User: Which surface of this Streptomyces HAD family hydrolase does the 94-residue minibinder cover?

Target: MSASPADLVREFHRAFALDARDTPAEVPPELAAHRAELLAEEAKEVAEVSVTGPLDRLAHELADVVYVAYGTALVHGIDLDAVIAEIHRSNMTKLGPGGQVSRRADGKVLKGEHYEAPDVPGVLRRQGWVPRGQA

Starting binder: MTEEEYYKSPEYLAKAALFSVMAKMRKLERKFEWAMEDARAAGSEAAAAEARATYRRKRRQLLELERLAEIYGRRPDGAEEVRRIMAELAELGR

Co-folded model of the target and the binder:
Amino acid sequence: MSASPADLVREFHRAFALDARDTPAEVPPELAAHRAELLAEEAKEVAEVSVTGPLDRLAHELADVVYVAYGTALVHGIDLDAVIAEIHRSNMTKLGPGGQVSRRADGKVLKGEHYEAPDVPGVLRRQGWVPRGQA
Amino acid sequence: MTEEEYYKSPEYLAKAALFSVMAKMRKLERKFEWAMEDARAAGSEAAAAEARATYRRKRRQLLELERLAEIYGRRPDGAEEVRRIMAELAELGR
């Protein structure tokens, strides 16, 4: 069984003395801006290669986006896999049973009888997050 | 020093700039290799030789910029030179 992306990126951050927090927290604006620039650059590269190919280069750039995204999560102390799991759980509830869109008698589109919005704040609080202004 | 003070400090700003430069260098090296591969695949022997020469020249320039970035990135007063290096990297990648 191979290590998860989160494990690999944490190892990289530790080896190069980059930020890696254990508990979700806001970071100073300068650090946040730095991480945003890194991610934006990688997203640009994916967009370019997606049009031109070839597939191996697209795979490379997609991996770079994922690597940087996990790095940003580590800088903020976010367990990103747990957040993704919650997003996935919610997404799977959007279609309802049988993959159908539910409607009321008046035609209003419902988010499925079983739809559940994602609770990302809850995921972060379970990881120890204390929202700014509540300390 | 507080965390807020650290992330505004010359030390942090130099470190962040160096990290960005090194990340850009890795991307450029890969782009240069891919460009060489494309030229070899599409061209004659003369075009392939020219592509190899172009790749070697750009790689040499990249390594020199890396050496300068390591020197200036370790200095508290090196941020301006690191920014200049980033601009040179952008030009080299065109």

Reply: It covers a largely helical, charge-rich surface and nearby loop residues, mainly through its second helix. All structures and outcomes here are computed, not measured. Each design is compared with the reference, the best so far, initially the starting binder.

User: Evaluate W34R: better binder, worse binder, or equivalent?

Reply: Worse, as predicted. Binder W34, in helix 2, rests against target R57 and H60, with a backbone hydrogen bond to R57. Arginine yields no reliable pose, perhaps because it removes the ring and brings positive charge beside R57.

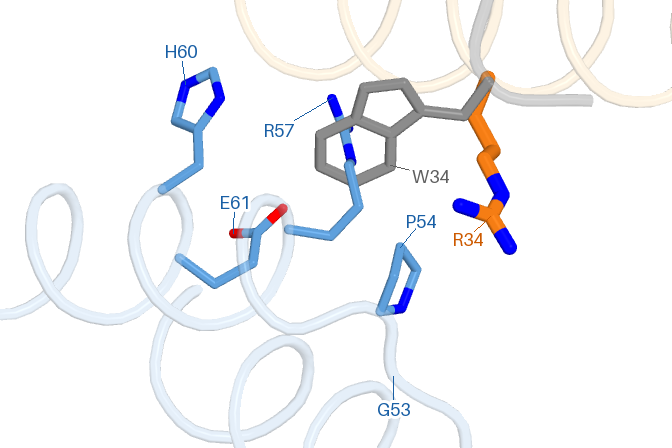
W34R near target R57, H60 and E61, with the old side chain gray, the new orange and target residues blue. Each close-up shows one of several predicted models, with close polar atoms joined by dashes; the text goes by what most predictions agree on, which may be fewer bonds.

User: Does R30T weaken or strengthen the association?

Reply: Neither, in the model, so the reference stays. Binder R30, in helix 2, hydrogen-bonds to target H60 and pairs with D64. Threonine only grazes H60, suggesting those bonds are dispensable.

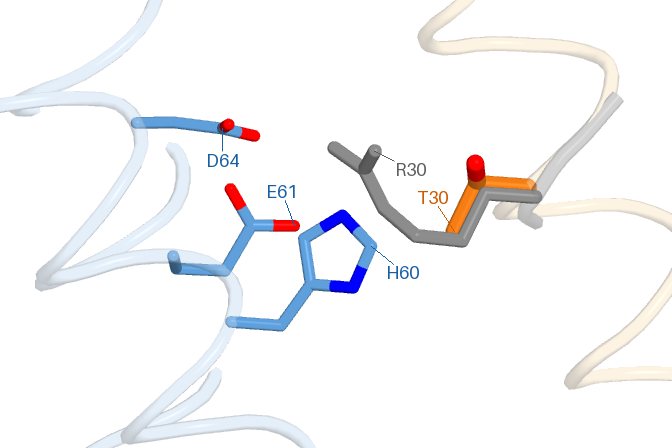
R30T beside target H60, E61 and D64.

User: What is your best estimate of how D38F affects binding?

Reply: It weakens it, by this prediction. Binder D38, in helix 2, forms a salt bridge with target R57. Phenylalanine cannot, and the binder's placement becomes uncertain.

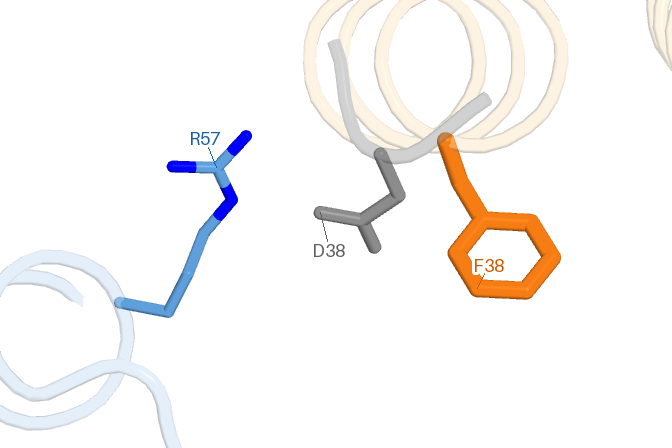
D38F beside target R57.

User: For W34G, which way does binding move, if at all?

Reply: Downward: predicted binding deteriorates, with no dependable pose. Glycine adds no charge, so losing the ring against target R57 and H60 plausibly hurts both replacements here.

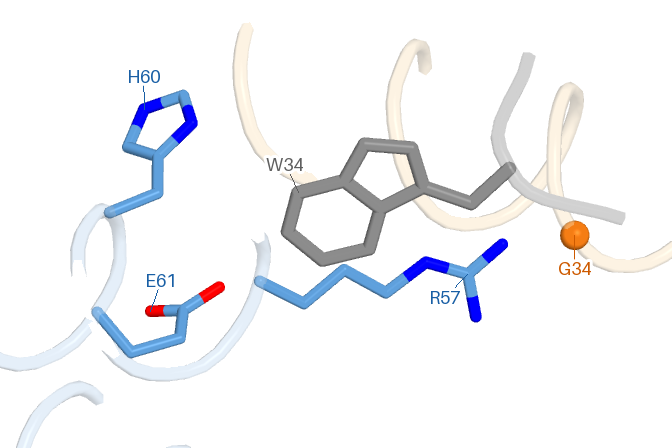
W34G near target R57, H60 and E61.

User: Is R26W better, worse or equivalent?

Reply: Far better in the prediction, and it becomes the reference. Binder R26, in helix 2, has no stable partner, whereas tryptophan lies against target F12 and F16. Burying aromatic surface probably outweighs the salt bridges that binder K27 loses with target E61 and D64. Binder K8 also gains one with target E30.

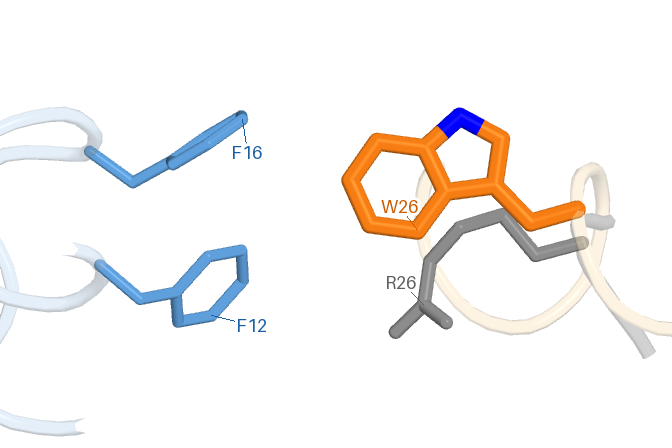
R26W beside target F12 and F16.

User: Does E3R weaken or strengthen the association?

Reply: It greatly weakens the modelled association. Binder E3, in helix 1, pairs with target R21 and touches P28. Arginine puts like charges together, probably repelling R21, and binder K8 loses its bridge too.

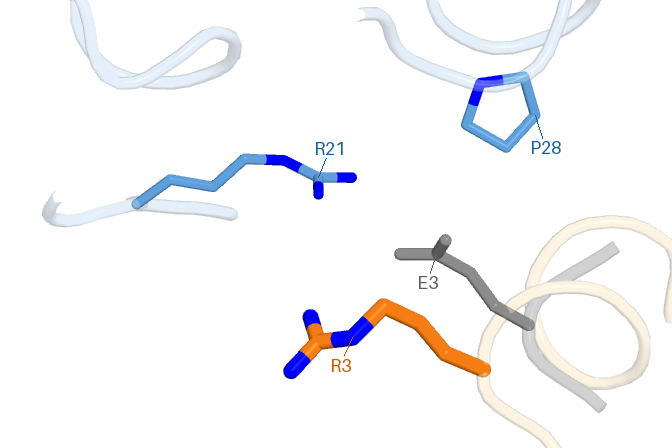
E3R near target R21 and P28.

User: Could you estimate the effect of W34R on this reference?

Reply: It sharply weakens predicted binding. The ring against target R57 and H60 is gone and no trustworthy pose emerges, so binder W26 apparently cannot compensate.

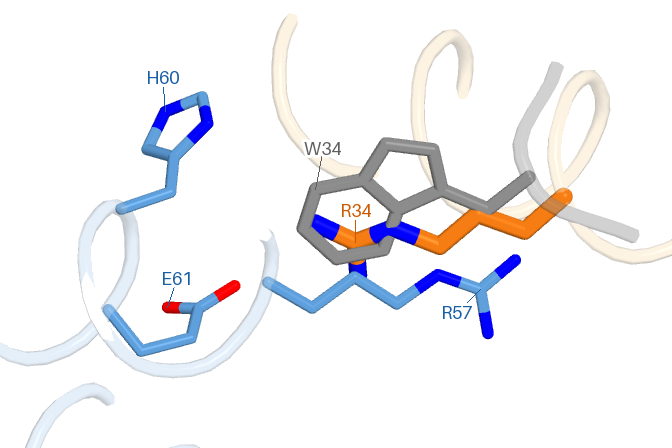
W34R beside target R57, H60 and E61.

User: For D38F on this reference, indicate the direction of any change.

Reply: Downward, as computed. Phenylalanine gives up the salt bridge to target R57 and finds no lasting contact. Binder W34 and E37 also lose their bonds to R57, suggesting that these neighbours support one another.

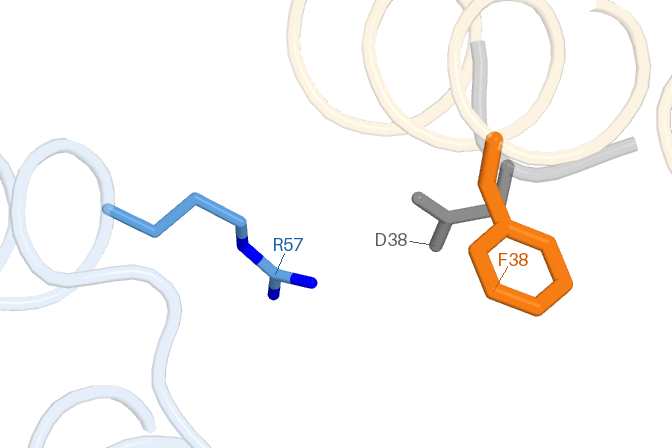
D38F near target R57.

User: Evaluate K8M: better, worse or equivalent?

Reply: A worse binder, by prediction. This helix 1 replacement trades a salt bridge with target E30 for contact with P28. The pose shifts, separating binder E3 from target R21 and breaking binder Y7's hydrogen bond to target D19. The charge may help position the helix.

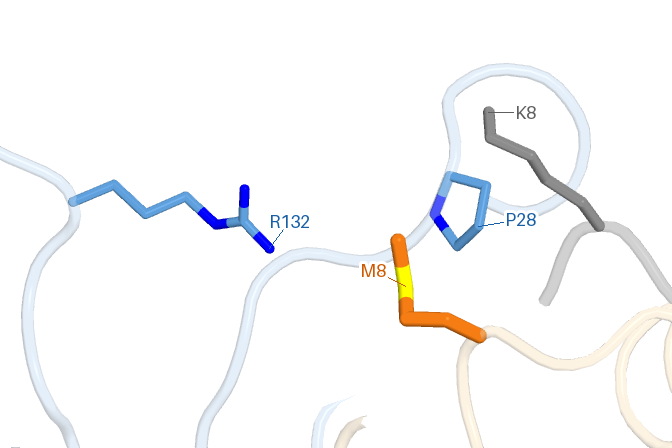
K8M near target P28 and R132, with the old binder overlaid on the new pose.

User: Does D38E weaken or strengthen the association?

Reply: It weakens it in the model. Glutamate keeps the salt bridge to target R57 and adds packing there, so the contacts do not explain the decline.

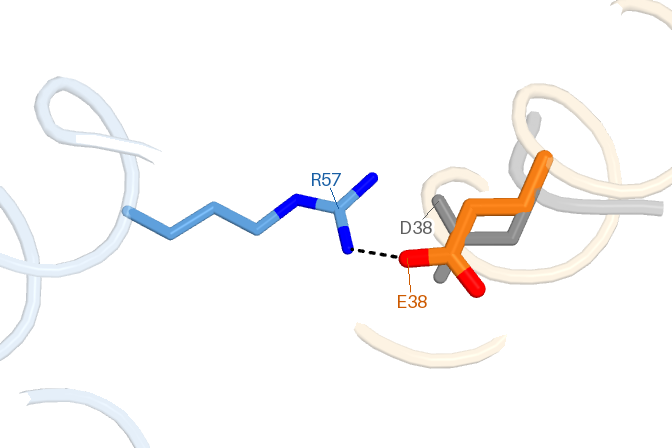
D38E beside target R57.

User: Would you estimate that L13M strengthens, weakens or preserves binding?

Reply: It is expected to weaken it. Binder L13, in helix 2, has no consistent contact. Methionine reaches target P28, but the binder moves and its Y7 loses hold of target D19 and P28, possibly costing more than is gained.

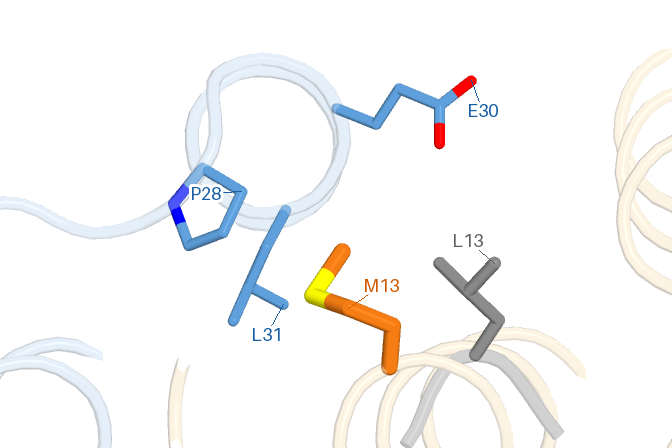
L13M near target P28, E30 and L31, with the old binder overlaid on the new pose.

User: For K8R, which way does binding move, if at all?

Reply: No clear change is predicted, and the reference keeps lysine. Both side chains pair with target E30. Alongside the methionine result, this suggests that positive charge is what matters here.

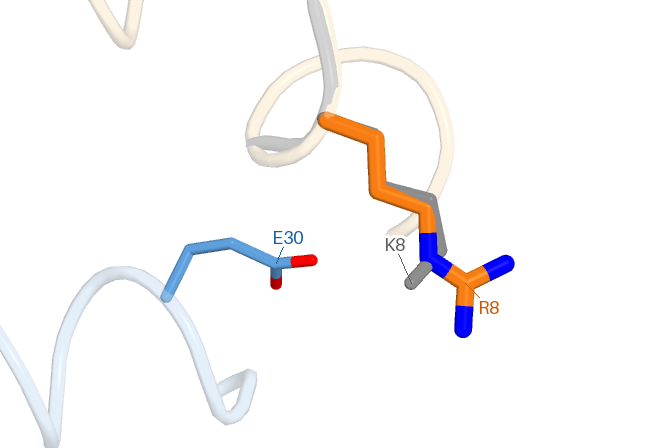
K8R beside target E30.

User: Evaluate A16L: better, worse or equivalent?

Reply: Better, as modelled, and it joins R26W in the reference. Binder A16, in helix 2, contacts only target H34, while leucine spans E30, L31 and H34. Fuller packing probably offsets the lost links from binder E3 to target R21 and P28. Binder Y12 also takes over from Y7 in hydrogen-bonding to target D19.

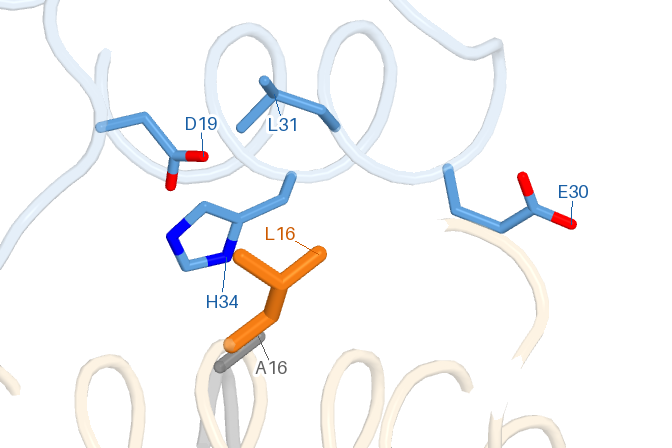
A16L among target D19, E30, L31 and H34.

User: Does R30I weaken or strengthen the association?

Reply: Neither, by prediction, so arginine stays. Isoleucine still leans on target H60 but gives up that hydrogen bond and the salt bridges to E61 and D64. Binder K27 picks up both acids, which may compensate.

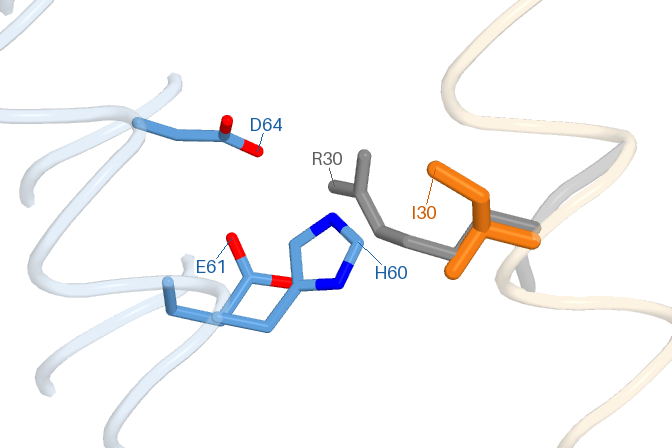
R30I beside target H60, E61 and D64.

User: What is your best estimate for A23W?

Reply: It strengthens predicted binding and enters the reference. Binder A23, in helix 2, makes no sustained contact. Tryptophan fits against target L38, E42, Y67 and V68 and hydrogen-bonds to E42. Its large ring with a polar NH seems suited to a hydrophobic patch bordered by an acid.

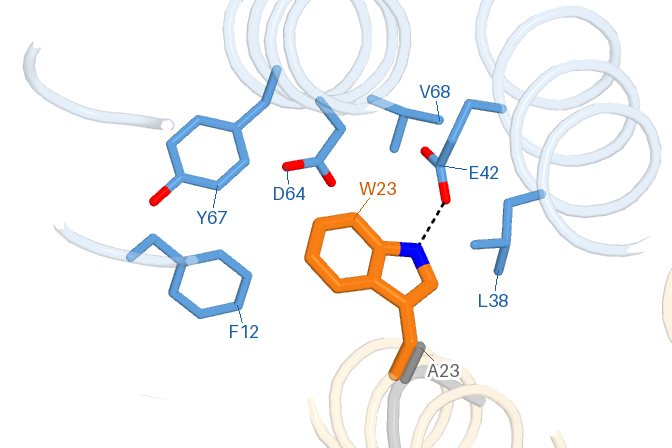
A23W among target L38, E42, Y67 and V68.

User: For L16N, indicate the direction of any change.

Reply: Downward: computed binding deteriorates. Leucine's packing against target E30, L31 and H34 gives way to just a backbone hydrogen bond to H34. Polar asparagine, like small alanine, presumably covers this patch less well.

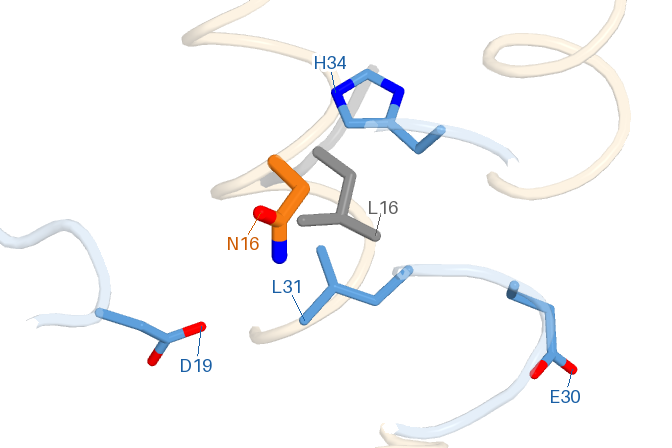
L16N among target D19, E30, L31 and H34.

User: Is M22Q better, worse or equivalent?

Reply: About equivalent in the prediction, so the reference is unchanged. Binder M22, in helix 2, touches target F16, while glutamine has no regular partner. That contact appears to contribute little.

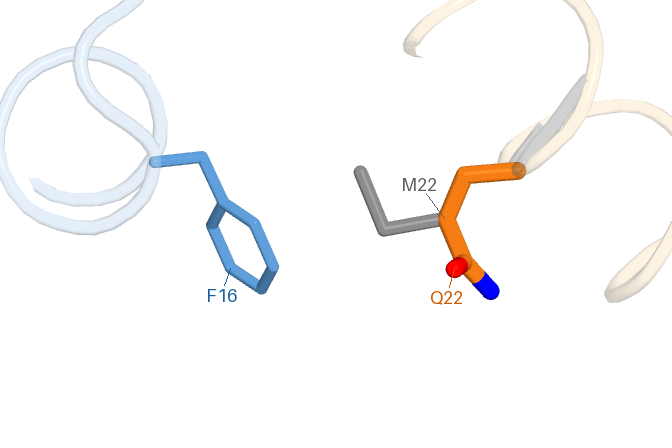
M22Q beside target F16.

User: Which design is best overall?

Reply: The one combining A16L, A23W and R26W, predicted to bind far better than the start.

Its sequence: MTEEEYYKSPEYLAKLALFSVMWKMWKLERKFEWAMEDARAAGSEAAAAEARATYRRKRRQLLELERLAEIYGRRPDGAEEVRRIMAELAELGR

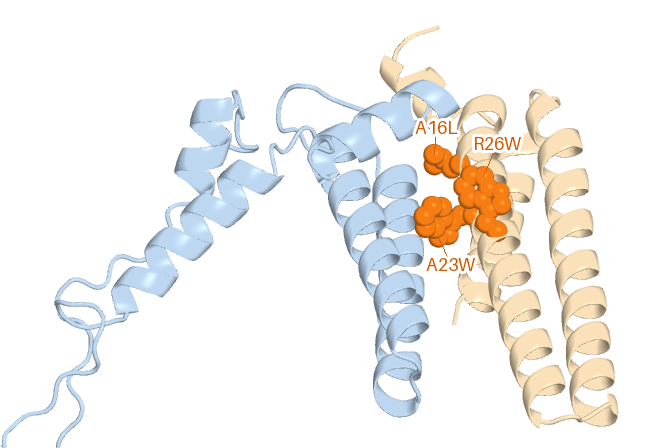
The final complex, with the target pale blue, the binder pale orange and side chains that differ from the start as orange spheres.

User: What does this target want from a binder?

Reply: The predictions favor large hydrophobic side chains along binder helix 2: tryptophan at 26 against target F12 and F16, tryptophan at 23 against L38, E42, Y67 and V68, and leucine at 16 over E30, L31 and H34. They also favor keeping binder W34 and D38 around target R57 and, where tested, a positive charge at binder position 8 and leucine at 13. Binder positions 22 and 30 tolerate the replacements tried.

They disfavor removing the ring at binder position 34, placing arginine at 3 near target R21, putting a small or polar residue at 16, and exchanging aspartate at 38 for phenylalanine or even glutamate.